# Shaping a minibinder for Ribonuclease M5

The target is Ribonuclease M5 from Fusobacterium nucleatum subsp. nucleatum: MKKKIKEVIVVEGKDDISAVKNAVDAEVFQVNGHAVRKNKSIEILKLAYENKGLIILTDPDYAGEEIRKYLCKHFPNAKNAYISRVSGTKDGDIGVENASPEDIITALEKARFSLDNSVNIFNLDLMMDYNLIGKDNSADLRSLLGAELGIGYSNGKQFMAKLNRYGISLEEFKKAYEKINMK

The starting binder is: QLSRQERAVRAMRQEHRDFQAAGYNFTLAEMAATLETTENGAALRAILEGDDEDEDEEEAEEEDEELSEIFFEAGVAIIQQRREARRQ

Modelled complex:
Amino acid sequence: MKKKIKEVIVVEGKDDISAVKNAVDAEVFQVNGHAVRKNKSIEILKLAYENKGLIILTDPDYAGEEIRKYLCKHFPNAKNAYISRVSGTKDGDIGVENASPEDIITALEKARFSLDNSVNIFNLDLMMDYNLIGKDNSADLRSLLGAELGIGYSNGKQFMAKLNRYGISLEEFKKAYEKINMK
Amino acid sequence: QLSRQERAVRAMRQEHRDFQAAGYNFTLAEMAATLETTENGAALRAILEGDDEDEDEEEAEEEDEELSEIFFEAGVAIIQQRREARRQ
């Protein structure tokens, strides 16, 4: 059974997301070098940092360490996981995606991840119960609620994922929902 | 590397796996059938008719997100129909 990690794990590529999710049960956020330096990614990551914490797991190369340096500047208490170049290299190709699940788990353990004993609060049934997915006005409600919660607009799948990824509590969610309906 | 058709198949299979992991059991065939009569099906066909040769990385990433949304909404439609049936 996969260990459930509290912190949001920050990686560089889509294949890194798959590799990490095969190894552990965690929320994973993809960045790239140019996107992370635009303030939008930093604002989104700040919610995750404050509510759940971050673990930075970038490629064991120059570009990955530049991203790590930039993120650590903005998130000084973020945890750092490292894949060795040996573990992250396959036929001369460097990346977290090339590391075994065991090596990824070891890197995360050495970063001293926090166990998450909670279950995902926000599932499809809850989203549909609150009309945030599956109704004609769902997009409008997501727009209003996203603005109130500070997570912006996204489609239904992304919105549900954001609520869980950024650690929004059910109490926060209900308060925000009540507030947008008082208008 | 992957063609639009290959990326569409990958997206559909991934969304189906995500629904199964969340406890929603329906077949790929049911998901595909939902697309035959909806705006999402038209959007999928428009993507598949695009020219792979001139696609850049940023366009492919935007397309992959749209593909994921199309198949997610197909699964939602099945679940919505089942929820409506239970209330009646």

All structures and outcomes here are computed predictions, and none has been measured in an experiment.

## 1. Positions 20 and 80

Problem: What happens when the binder takes Q to V at position 20 and Q to R at position 80?

Solution: The mutant ranks slightly higher and becomes the baseline. On binder helix 4, Q80 rests against target M128. The longer arginine keeps that contact, reaches target G134 and K135, and hydrogen-bonds to the backbone of M128 and I133. These bonds may outweigh the nearby positive charge of K135. Position 20 makes no lasting contact either way, so R80 is the likelier contributor.

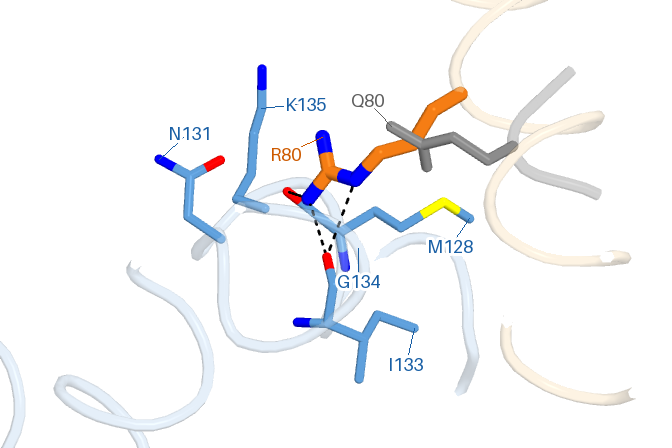
Q to R at position 80, with the old side chain gray, the new one orange, and target M128, N131, I133, G134 and K135 blue. Only one of the repeated predictions is pictured each time, with dashes for its possible hydrogen bonds; only those that persist from model to model count as bonds in the text.

## 2. Positions 18 and 68

Problem: How do D to W at position 18 and S to D at position 68 fare?

Solution: The ranking hardly moves, and the baseline stays. On binder helix 1, D18 gives up its salt bridge to target K157, while the tryptophan lies against K157 and M160. Position 68 loses a marginal contact with K157, and binder E69 and F72 shed some packing. Gains and losses may roughly cancel.

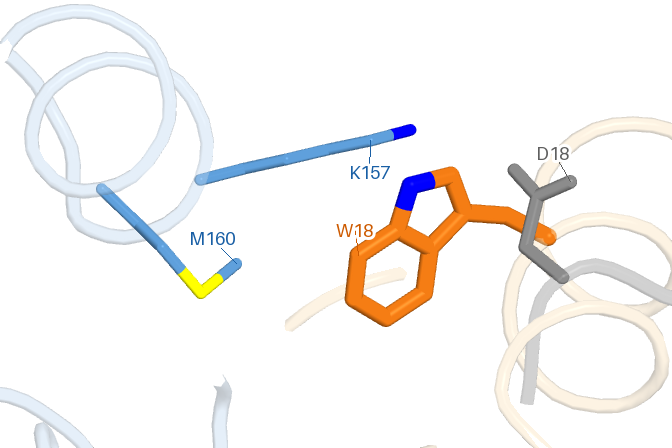
D to W at position 18, beside target K157 and M160.

## 3. Positions 69 and 80

Problem: What comes of E to Q at position 69 with R to M at position 80?

Solution: This mutant is predicted to bind worse and is dropped. In the baseline, binder E69 leans on target N155 and R80 bonds to the target backbone. A methionine side chain cannot donate those hydrogen bonds, a plausible cost, though the mutant's placement is too uncertain to read new contacts.

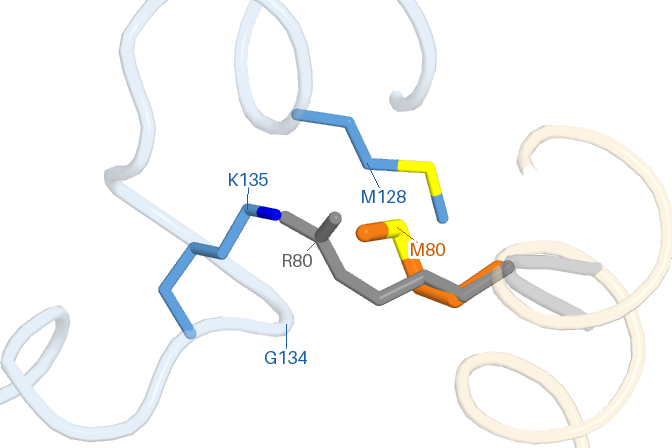
R to M at position 80 near target M128, G134 and K135, with the old binder laid onto the new pose.

## 4. Positions 24, 79 and 80

Problem: What about Y to K at position 24, I to Y at position 79 and R to L at position 80?

Solution: The design ranks far lower and is discarded. Binder Y24, in a loop, normally covers target L124 and hydrogen-bonds to D125, while I79 meets target M128. No reliable pose emerges. Losing the ring at 24, crowding position 79 or removing arginine's backbone bonds could each contribute.

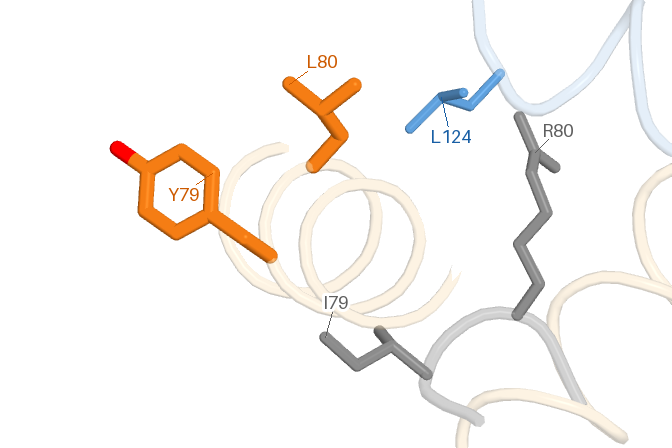
R to L at position 80 and I to Y at position 79 with target L124, the old binder overlaid on the new pose.

## 5. Positions 15, 79 and 87

Problem: How does the binder respond to E to R at position 15, I to F at position 79 and R to Y at position 87?

Solution: The modelled interaction gets much weaker, so the baseline stands. Binder E15 pairs with target K157, and reversing its charge could bring repulsion. Phenylalanine adds bulk where I79 meets target M128, whereas R87 only grazes target D129. Without a trustworthy pose, the cause remains open.

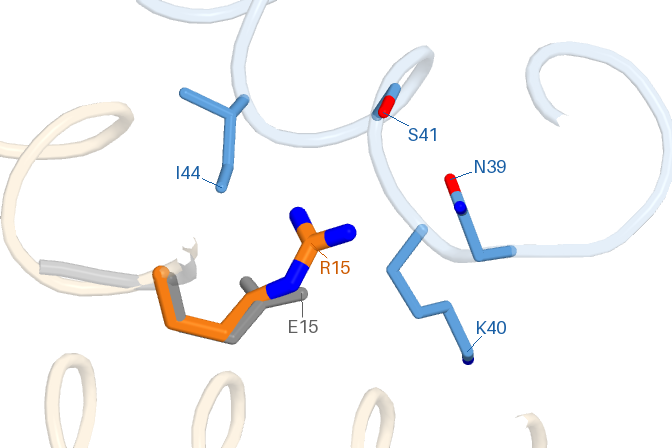
E to R at position 15 with target N39, K40, S41 and I44, the old binder overlaid on the new pose.

## 6. Positions 18 and 79

Problem: What follows from D to E at position 18 and I to L at position 79?

Solution: The pair is predicted to be helpful, and both are carried forward. Position 18 still forms a salt bridge with target K157, and position 79 still sits against target M128. The contacts alone do not explain the gain, though glutamate's extra reach or leucine's greater liking for helices might.

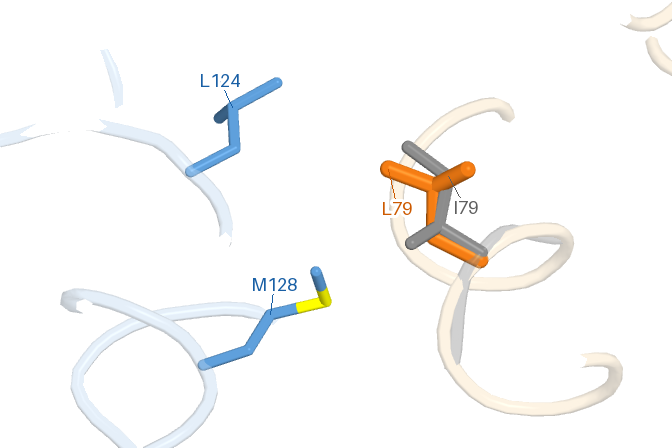
I to L at position 79, beside target L124 and M128.

## 7. Positions 19 and 73

Problem: Where do F to W at position 19 and E to S at position 73 leave the design?

Solution: It ranks far lower, and neither substitution is kept. Binder F19, on helix 1, rests on target L124, while E73 only brushes target G134. The larger tryptophan may not fit, but the model cannot place this mutant with confidence.

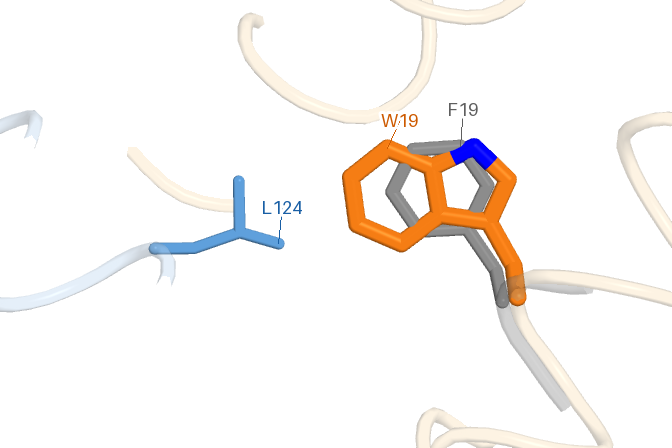
F to W at position 19 near target L124, with the old binder laid onto the new pose.

## 8. Positions 19, 24 and 72

Problem: What is the effect of F to Y at position 19, Y to L at position 24 and F to Y at position 72?

Solution: Predicted binding is much worse, leaving the baseline in place. All the original residues touch target L124, and binder F72 also nestles against target I133, G156 and K157. Burying new hydroxyls could be costly, and leucine cannot replace tyrosine's hydrogen bond to target D125. No dependable pose is available to check either idea.

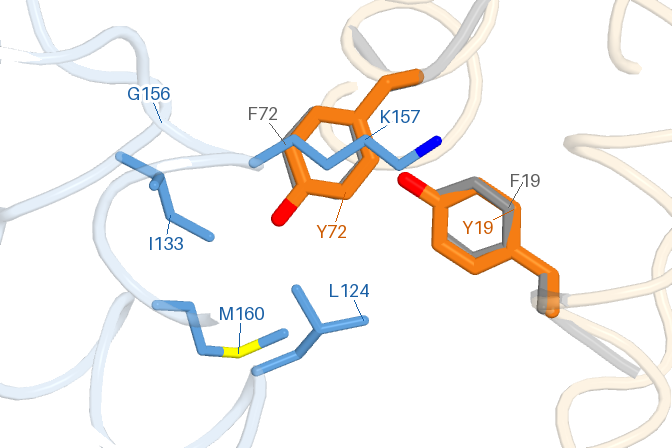
F to Y at positions 72 and 19 with target L124, I133, G156, K157 and M160, the old binder overlaid on the new pose.

## 9. Positions 21, 69 and 80

Problem: How do A to S at position 21, E to Q at position 69 and R to M at position 80 play out?

Solution: Together they are predicted to be harmful and are set aside. Binder M80 still touches target M128 and K135 but loses arginine's hydrogen bonds to the backbone and to N131. Binder Y24 also loses its bond to target D125. A new bond from Q69 to target N155 apparently fails to compensate, and position 21 stays off the interface.

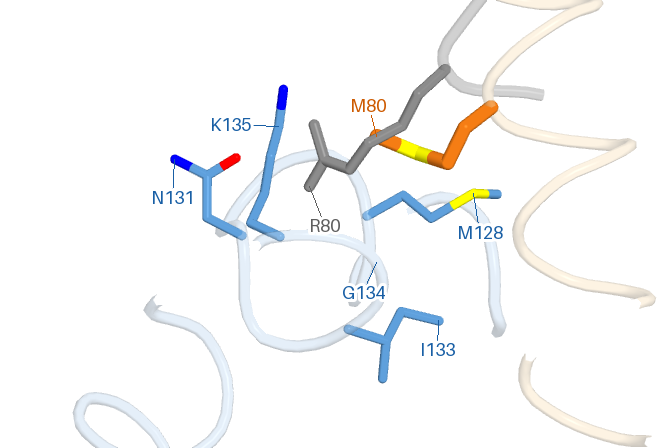
R to M at position 80, beside target M128, N131, I133, G134 and K135.

## 10. Positions 8, 79 and 80

Problem: What results from A to V at position 8, L to I at position 79 and R to M at position 80?

Solution: The mutant ranks lower and is not adopted. Position 8 has no stable target contact, and position 79 keeps touching target M128. Binder M80 preserves arginine's packing partners but none of its hydrogen bonds. That suggests the bonds matter, although the return to isoleucine may also cost something.

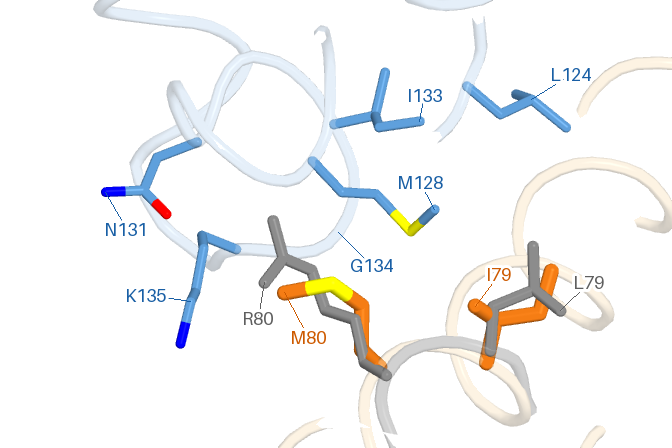
R to M at position 80 and L to I at position 79, with target L124, M128, N131 and I133 to K135.

## 11. Positions 40 and 73

Problem: What do N to Q at position 40 and E to Q at position 73 do?

Solution: The modelled interaction gets weaker, and the baseline holds. Position 40, on binder helix 3, makes no lasting target contact, and position 73 skims target G134 before and after. The contacts offer no explanation.

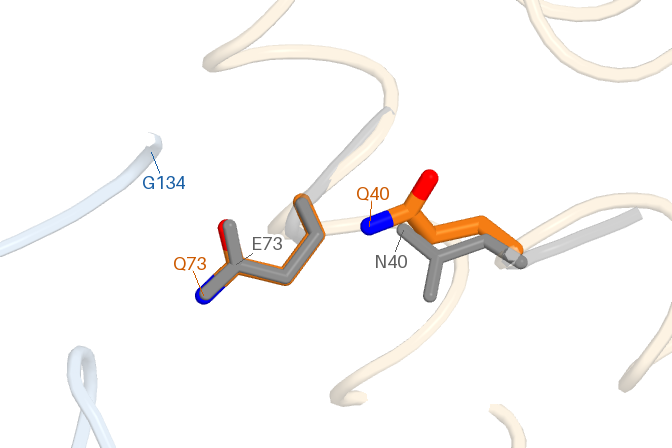
E to Q at position 73 and N to Q at position 40, with target G134.

## 12. Positions 72 and 76

Problem: How does helix 4 take F to M at position 72 and V to L at position 76?

Solution: The design is predicted to bind far worse and is dropped. Binder F72 and V76 both press on target I133, with V76 also meeting M128. This patch may need a flat ring beside a compact side chain, so being hydrophobic may not suffice. The mutant's own pose is unresolved.

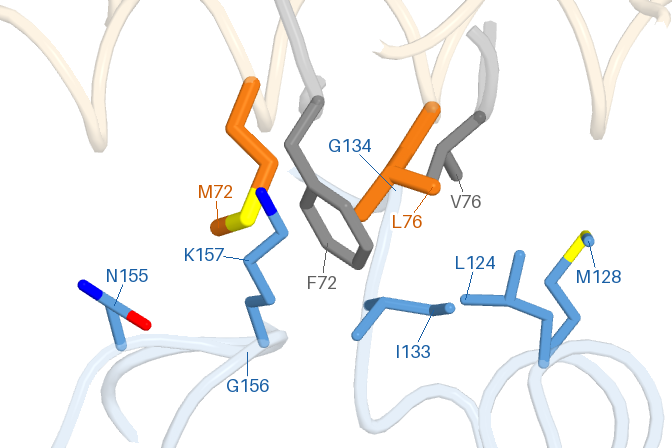
F to M at position 72 and V to L at position 76, among target residues including L124, M128, I133 and K157.

## 13. Positions 15, 19 and 65

Problem: What happens with E to N at position 15, F to M at position 19 and E to D at position 65?

Solution: The modelled interaction gets stronger, making this the baseline. Binder N15 swaps a salt bridge for a hydrogen bond to target K157, and flexible M19 maintains the contact with target L124. The shorter D65 hydrogen-bonds to target Q158, which glutamate only grazed. Backbone bonds also appear from binder Y24 to target D125 and from binder E69 to target G156 and K157. The interface may settle more snugly, but no single substitution can claim the credit.

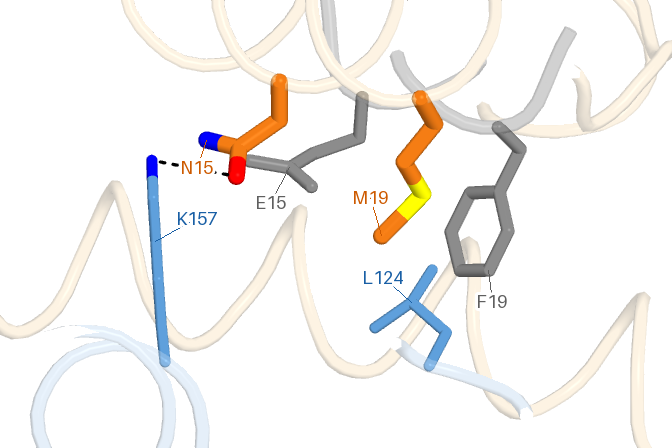
E to N at position 15 and F to M at position 19, beside target L124 and K157.

## 14. Positions 80 and 82

Problem: How does R to M at position 80 fare alongside R to Q at position 82?

Solution: The mutant ranks slightly lower and is not kept. Methionine again forfeits the bonds to the target backbone, here at M128, I133 and G134, while position 82 has no steady partner. Elsewhere, binder E61 loses its salt bridge to target K14, and binder E58 gains one with target R37 but nears the like charge of target E66.

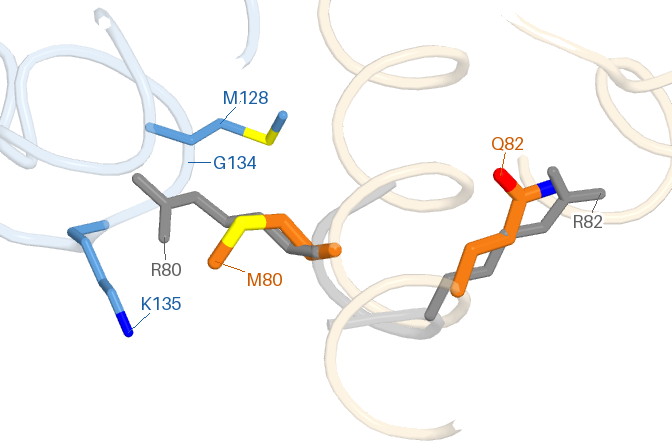
R to M at position 80 and R to Q at position 82 with target M128, G134 and K135, the old binder overlaid on the new pose.

## 15. Positions 61 and 65

Problem: What about E to Q at position 61 and D to S at position 65?

Solution: The pair is predicted to be harmless but brings no gain, so the baseline stays. The salt bridge to target K14 and the hydrogen bond to target Q158 both vanish, and binder E73 takes over R80's bond to target G134. The lost contacts may be worth little, perhaps because water competes for them.

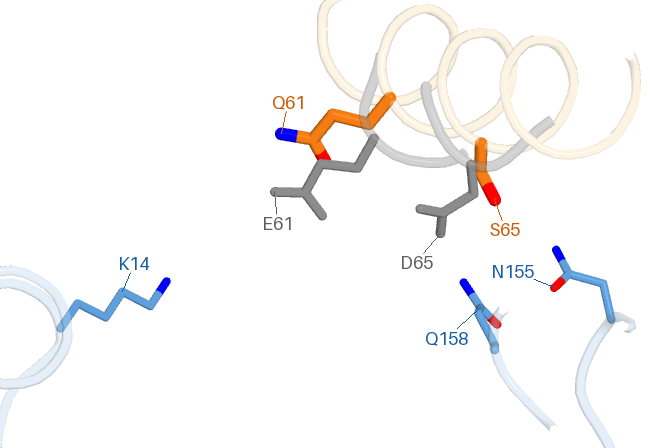
D to S at position 65 and E to Q at position 61, with target K14, N155 and Q158.

## 16. Positions 68 and 72

Problem: What comes of S to A at position 68 and F to W at position 72?

Solution: This design ranks far lower and is discarded. Alanine removes serine's hydrogen bond to target K157. Tryptophan keeps most of phenylalanine's neighbours but loses target M160, and binder Y24 and E69 lose their bonds to the target backbone. The larger ring may unseat the interface, despite new contacts with target N131 and K135.

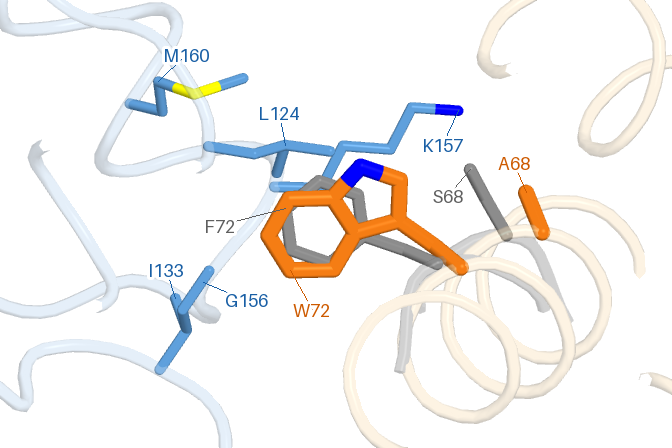
F to W at position 72 and S to A at position 68, with target L124, I133, G156, K157 and M160.

## What this target wants

The best design is mutant 13, which also carries the substitutions of mutants 1 and 6. It ranks far above the start, and its predicted interface is moderately confident.

Its sequence is: QLSRQERAVRAMRQNHREMVAAGYNFTLAEMAATLETTENGAALRAILEGDDEDEDEEEAEEEDDELSEIFFEAGVAILRQRREARRQ

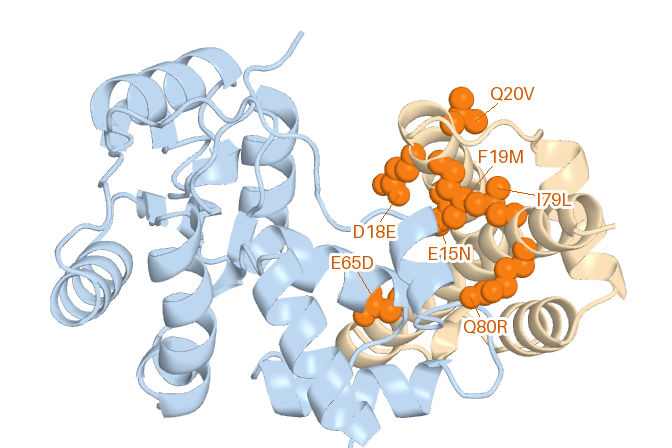
The final complex, with the target pale blue, the binder pale orange and side chains that differ from the start as orange spheres.

The predictions favor closely fitted hydrophobic side chains over target L124, M128 and I133, supplied by binder M19, Y24, F72, V76 and L79. Beside them, they favor arginine at 80 to hydrogen-bond with the target backbone, while binder R83, never varied, pairs with target D125 and D129. Around target K157, the preferred partners are acidic or neutral polar: binder N15, E18, S68 and E69. The contacts from positions 61 and 65 appear dispensable.

The predictions disfavor replacing F72, Y24 or R80, placing aromatic rings at 79, enlarging V76, using tryptophan or tyrosine at 19, and putting a positive charge at 15. Each of these comes bundled with other substitutions, so the individual warnings remain inferences.